The target is the transcriptional regulator Dnr, a bacterial protein of the CRP/FNR family. Its site is largely helical, with nonpolar patches and charged side chains, and it faces a 91-residue minibinder. The structures and binding effects described here come from computation, and experiments might tell a different story.

Target sequence: MEFQRVHQQLLQSHHLFEPLSPVQLQELLASSDLVNLDKGAYVFRQGEPAHAFYYLISGCVKIYRLTPEGQEKILEVTNERNTFAEAMMFMDTPNYVATAQAVVPSQLFRFSNKAYLRQLQDNTPLALALLAKLSTRLHQRIDEIETLSLKNATHRVVRYLLTLAAHAPGENCRVEIPVAKQLVAGHLSIQPETFSRIMHRLGDEGIIHLDGREISILDRERLECFE

Starting binder: MSKEFKKFLKLLKKILSKVNSKGDEKFAKIINDNDIAMIIGFIREGLAEISNKEDGELIMEVIEKLGPFTKNEEIKKALKKLLEEIKKKIQ

Predicted complex (target, then binder):
């Protein structure tokens, strides 16, 4: 009772199980097995029929393919409270495409692919929750990439301005953009709109002043550190 | 195919169209192999419910845009197989 209650709570922190009601989780667990493995024991081997996915309660599992020469190409190392092989379930792949082997003594839940897919088919709230998680994850990753791209663009603009200023050693660092802003953006491999936004941010913060094609660098130290 | 899943596919298509799919490791992180596998699972669940050409074309377009985001040969095989199944269904 204590063991099952603790592990059910841990299972429901995982995204594949989080949307299940207590009744639905019990139905899934009723068709599942608890598997205990010694170090080096196989969970499954490449080519075996793929009927299950797994949740690692304790231990560590390596997932690899064998090359024709017999070398292990490690694809993944699975740690506690994570699943593996669920991709085979979603793709309906008939046989495991890799070998899963315990690196240390390990304990796992083995879940029936058919039982989980039946829950997905018959349980609209589960399907909606998984879709919502996918949507959220996609938005987060796009935001991260856009943030990194903006940081890269900002560094390119800052370096460009500092390069221009290096040839104008006066205290009132006035520099001239030698060509149209669109051509400068193209040279820096950034969108003209992005270039304009970065220049306006620099202006709004008082780091530069824009007057047509002339740029006054008002605070060189802040320019060098601008992000 | 459920209304919610169709809405998700349209959103995904827009996102994938905005991202330049060059096979760069940076762009591959937008959607990982587990995400693609789950999307395949949802499409497979709804295959019998594809009743019109428009829905089938949306799914095929998404499948084609997903291909560049994976280097996993098993996922590529699954995407190709799914594409062929949908083509047969809507002809």
């Amino acid at each position: 009772m204590e063991f099952q209650r603790v592990h059910q709570q841990l299972l429901q922190s995982h995204h594949l199980f989080e949307p299940l009601s207590p009744v639905q989780l019990q139905e899934l667990l009723a068709s599942s097995d608890l598997v205990n493995l010694d170090k080096g024991a196989y969970v499954f081997r490449q080519g075996e029929p793929a009927h299950a996915f797994y949740y690692l309660i304790s231990g560590c599992v390596k997932i690899y393919r064998l090359t024709p020469e017999g070398q292990e190409k490690i694809l993944e190392v699975t740690n506690e409270r994570n699943t593996f092989a669920e991709a085979m379930m979603f793709m309906d792949t008939p046989n495991y495409v890799a070998t899963a082997q315990a690196v240390v003594p390990s304990q796992l839940f083995r879940f029936s692919n058919k039982a989980y897919l039946r829950q997905l088919q018959d349980n609209t709230p589960l399907a909606l929750a998984l879709l919502a998680k996918l949507s959220t994850r996609l938005h987060q990753r796009i935001d991260e990439i856009e943030t990194l791209s903006l940081k890269n663009a900002t560094h390119r603009v800052v370096r460009y301005l500092l390069t221009l200023a290096a040839h104008a050693p006066g205290e009132n660092c006035r520099v001239e953009i030698p060509v149209a802003k669109q051509l400068v953006a193209g040279h820096l491999s950034i969108q003209p709109e992005t270039f304009s936004r970065i220049m306006h941010r620099l202006g709004d913060e008082g780091i530069i002043h824009l007057d047509g094609r002339e740029i006054s660098i008002l605070d060189r130290e802040r320019l060098e550190c601008f992000e | 195919m459920s209304k919610e899943f169709k809405k998700f596919l349209k959103l995904l298509k827009k996102i994938l169209s905005k991202v330049n799919s060059k096979g760069d490791e940076k762009f591959a992180k937008i959607i990982n192999d587990n995400d693609i596998a789950m999307i395949i699972g949802f499409i497979r669940e709804g295959l019998a419910e594809i009743s019109n050409k428009e829905d089938g074309e949306l799914i095929m377009e998404v499948i084609e845009k997903l291909g560049p985001f994976t280097k996993n040969e098993e996922i590529k095989k699954a995407l190709k197989k799914l594409l062929e199944e949908i083509k047969k269904k809507i002809q």

Each mutant is made from the parent, the best design so far, and compared with it. All mutations are in the binder.

What does M38→Y do in helix 2? It is predicted to destabilize the complex. The methionine lies against target F90 and L134, whereas the mutant cannot be placed reliably on the target. A rigid, polar-tipped ring probably fits this nonpolar spot less well than a flexible chain.

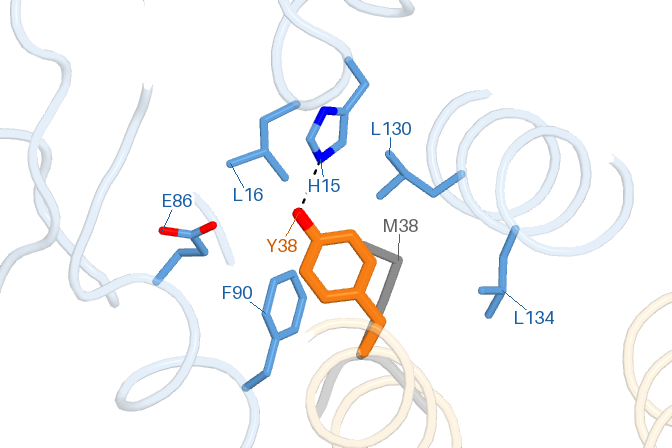
M38→Y near target F90, L130 and L134, with the old side chain gray, the new one orange and target residues blue. The close-ups each come from a single predicted structure, whose polar contacts are dashed; the text follows the consensus of the predictions, so the two can differ.

How does F8→Y fare in helix 1? Here the prediction is a less stable complex. Both rings meet target L131, L134, S135 and L138, but binder A78 loses target M91. The added hydroxyl may crowd an already tight spot.

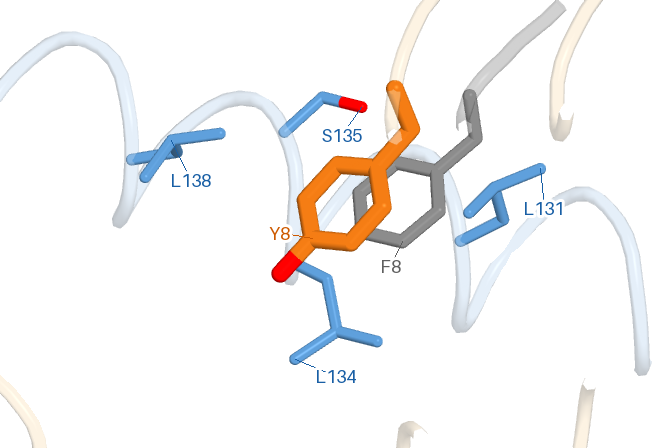
F8→Y with target L131, L134, S135 and L138.

What about F8→S at the same position? Serine is predicted to stabilize the complex. It trades the ring's contacts for target A132, while binder F5, L11 and I15 gain target L128, S135 and H139, respectively. Some contacts go, including binder D35's salt bridge to target R137. Removing bulk may let helix 1 settle better, and this mutant becomes the parent.

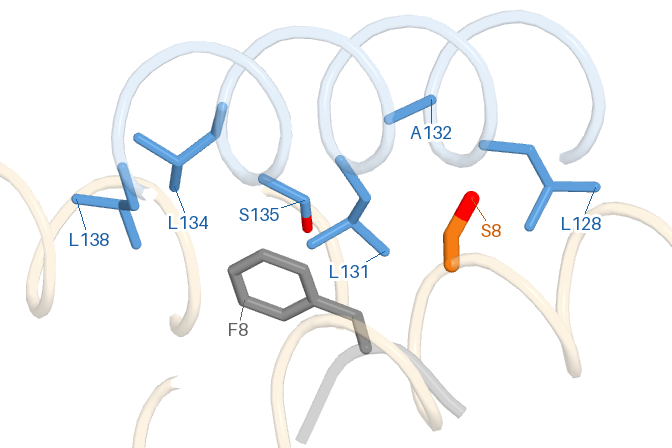
F8→S with target L131, A132, S135 and L138.

What happens with L11→S, further along helix 1? The complex is predicted to be strongly destabilized. Leucine rests on target S135, whereas serine hydrogen-bonds to target H139, and binder N34, E45 and G46 lose hydrogen bonds to the target. The new polar contact apparently cannot make up for the lost packing and disturbed fit.

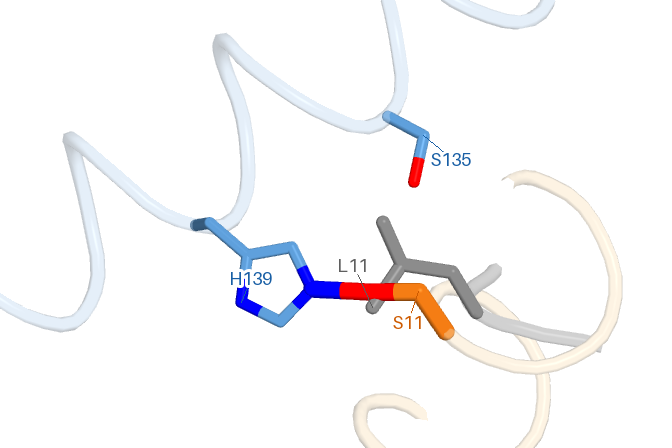
L11→S with target S135 and H139.

How does helix 4 respond to I75→Q? This mutation is predicted to destabilize the complex. Both side chains touch target M91, but an amide is probably a poorer partner for methionine than a hydrocarbon is. Binder E45 and G46 also lose backbone hydrogen bonds to the target, although binder E49 gains a hydrogen bond to target T124.

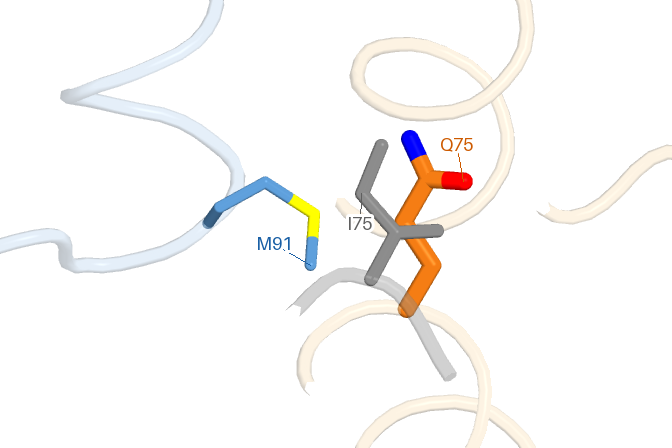
I75→Q with target M91.

What is the effect of G46→L in helix 2? A more stable complex is predicted. Glycine makes backbone hydrogen bonds to target N123 and T124, while leucine instead nestles against target T124, A127 and L128. It plausibly covers nonpolar surface that glycine leaves bare. Binder L12 also reaches target S135, and the mutation is carried forward.

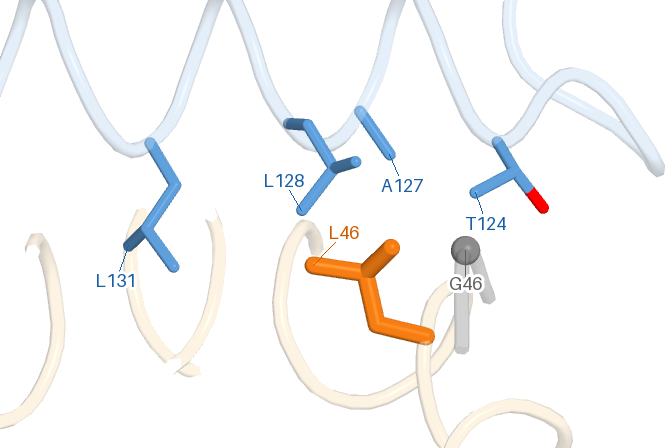
G46→L with target T124, A127 and L128, the old binder overlaid on the new pose.

How about F42→K, one turn earlier? Lysine is predicted to destabilize the complex severely. The phenylalanine sits against target F90, L130 and L131, and without it no dependable binding arrangement emerges. Burying a charge among these nonpolar residues is the likely cost.

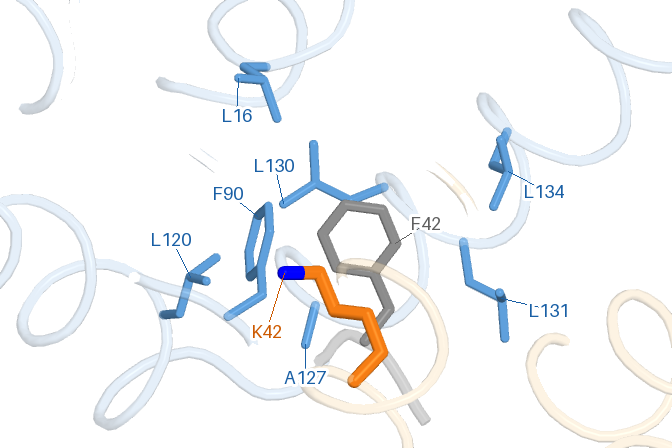
F42→K with target F90, L130 and L131.

Where does E74→Y in helix 4 lead? Predicted stability stays about the same. Glutamate only grazes target M91, and tyrosine leans on target T93, while binder A78 loses target M91. The gain and loss may cancel, and the parent is retained.

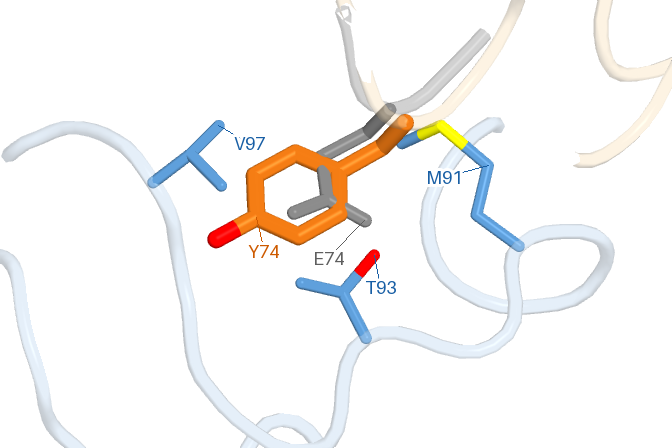
E74→Y with target M91, T93 and V97.

What does L46→I do? The swap is predicted to destabilize the complex. Leucine lies firmly against target T124, A127 and L128, which isoleucine merely brushes. Branching nearer the backbone probably shortens its reach, so shape seems to matter here as well as hydrophobicity.

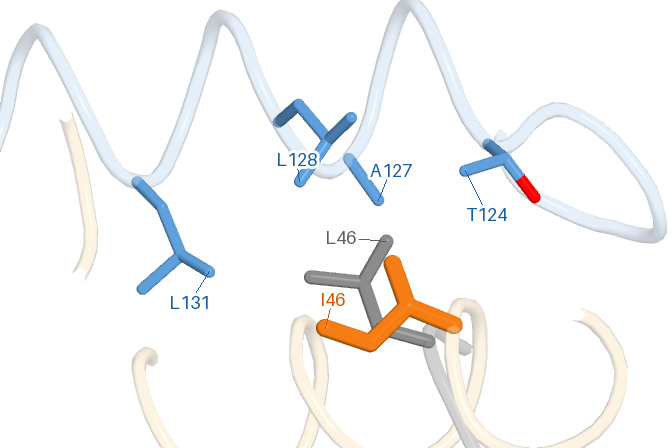
L46→I with target T124, A127 and L128.

How does L11→F + I31→F + E45→R fare? Together they are predicted to destabilize the complex greatly. The new rings keep their predecessors' partners: target S135 and H139 for position 11, and target L138 for loop position 31. Position 45 exchanges packing on target L120 and a hydrogen bond to the backbone of target D122 for a salt bridge with target D92. Binder L12, I15 and K18 lose contacts, perhaps because the added bulk shifts helix 1, but no single mutation can be blamed.

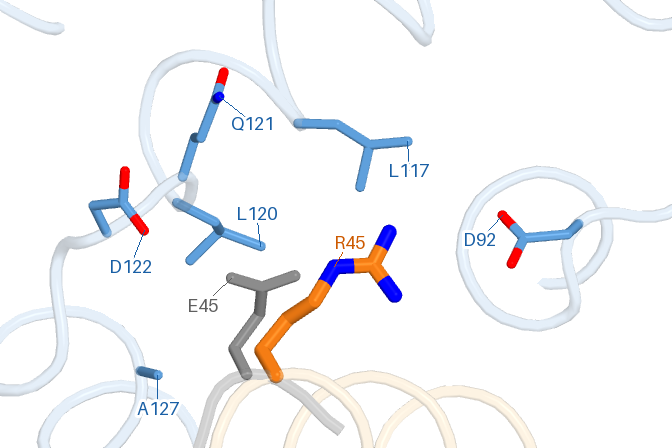
E45→R with target D92, L120 and D122.

What comes of I30→L in the loop after helix 1? The predicted stability is essentially unchanged, and the parent stays. Both residues touch target R141, I142 and I145 and make a backbone hydrogen bond to that arginine. Either branched shape seems to suit this spot.

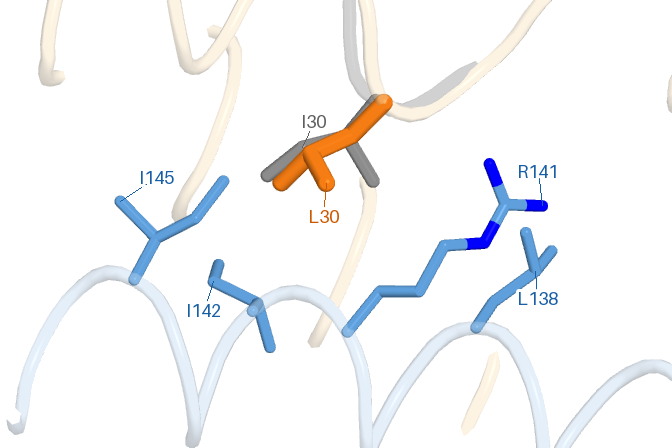
I30→L with target R141, I142 and I145.

What follows from F5→L + L12→A + A78→G? A much less stable complex is predicted. In helix 1, position 5 keeps target L128 but loses L131, and position 12 lets go of target S135. In helix 4, position 78 now scarcely reaches target M91. Every side chain shrinks, so thinner packing is a plausible cause, though their shares cannot be separated.

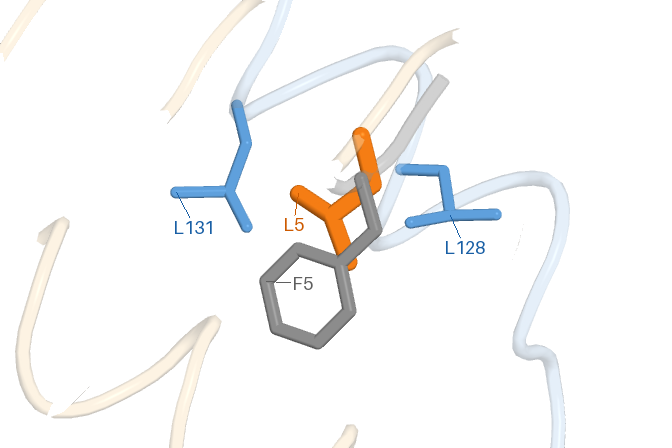
F5→L with target L128 and L131.

And D35→E + F42→L + K81→R? This combination is predicted to stabilize the complex, and it becomes the parent. In helix 2, the longer E35 keeps the salt bridge to target R141, adds another to R137 and touches L134. Binder L42 gives up target F90 but keeps L130 and L131 and adds L120 and A127. Neither residue at position 81 makes lasting target contact. Better charge pairing and nonpolar fit may both help, but no mutation is tested alone.

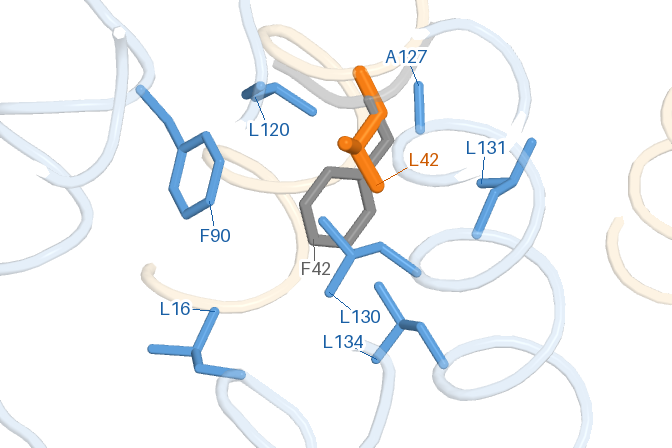
F42→L with target F90, L120, A127, L130 and L131.

What does A37→E bring to helix 2? It is predicted to destabilize the complex. Like alanine, glutamate contacts target A87 and M91, but these probably offer a charge little compensation for leaving water. Binder I30 also loses its backbone hydrogen bond to target R141, although binder K22 gains a salt bridge with target E146.

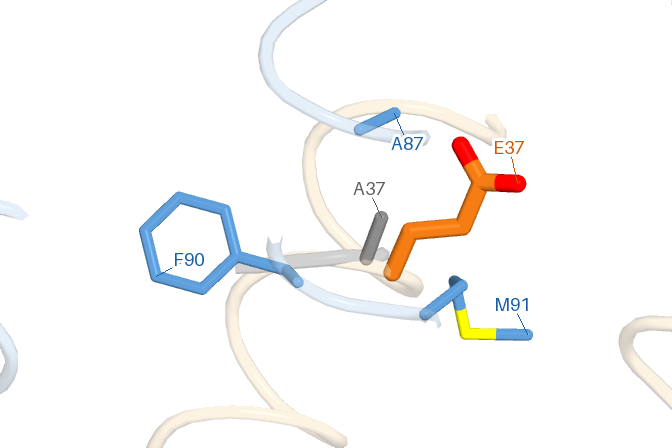
A37→E with target A87, F90 and M91.

How does I39→L, also in helix 2, compare? It leaves the complex's predicted stability about level with the parent's. Both side chains rest on target L134, which seems to accept either shape, and the mutation is not kept.

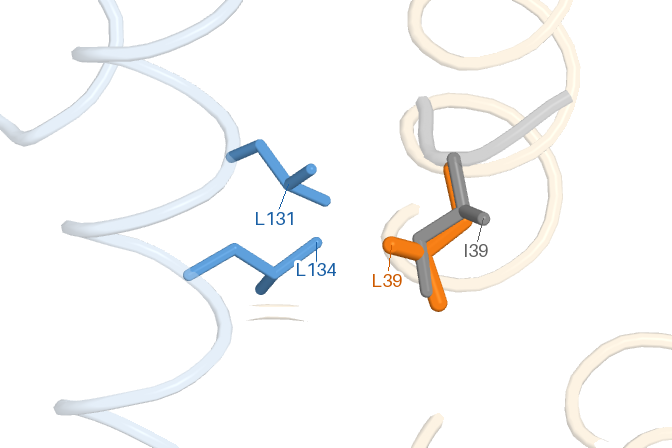
I39→L with target L131 and L134.

The best design overall carries F8→S + D35→E + F42→L + G46→L + K81→R. It is predicted to form a far more stable complex than the starting binder, with a confidently modelled interface.

Final binder: MSKEFKKSLKLLKKILSKVNSKGDEKFAKIINDNEIAMIIGLIRELLAEISNKEDGELIMEVIEKLGPFTKNEEIKKALKRLLEEIKKKIQ

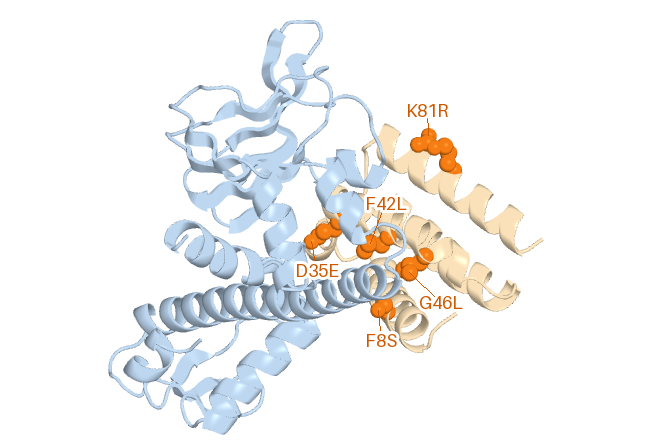
The whole final complex, target pale blue and binder pale orange, with side chains that differ from the start as orange spheres.

The predictions favor a nonpolar face on binder helix 2: methionine at 38 against target F90 and L134, a hydrophobic residue at 42 against target L130 and L131, and leucine at 46 against target T124, A127 and L128. Binder A37 and I75 give target M91 uncharged, nonpolar partners. Along helix 1, the preference is for small serine at 8 and leucine at 11, with F5 and L12 supported only as part of a group. An acid at binder position 35 pairs with target R137 and R141, though glutamate's advantage is likewise seen only in combination. Binder positions 30 and 39 accept leucine or isoleucine, and 74 accepts glutamate or tyrosine.

The predictions argue against lysine at binder position 42, glutamate at 37, tyrosine at 38, aromatic rings at 8, isoleucine at 46 and polar replacements at 11 or 75. On this target, they favor well-fitted nonpolar packing, which a new hydrogen bond or salt bridge does not reliably replace.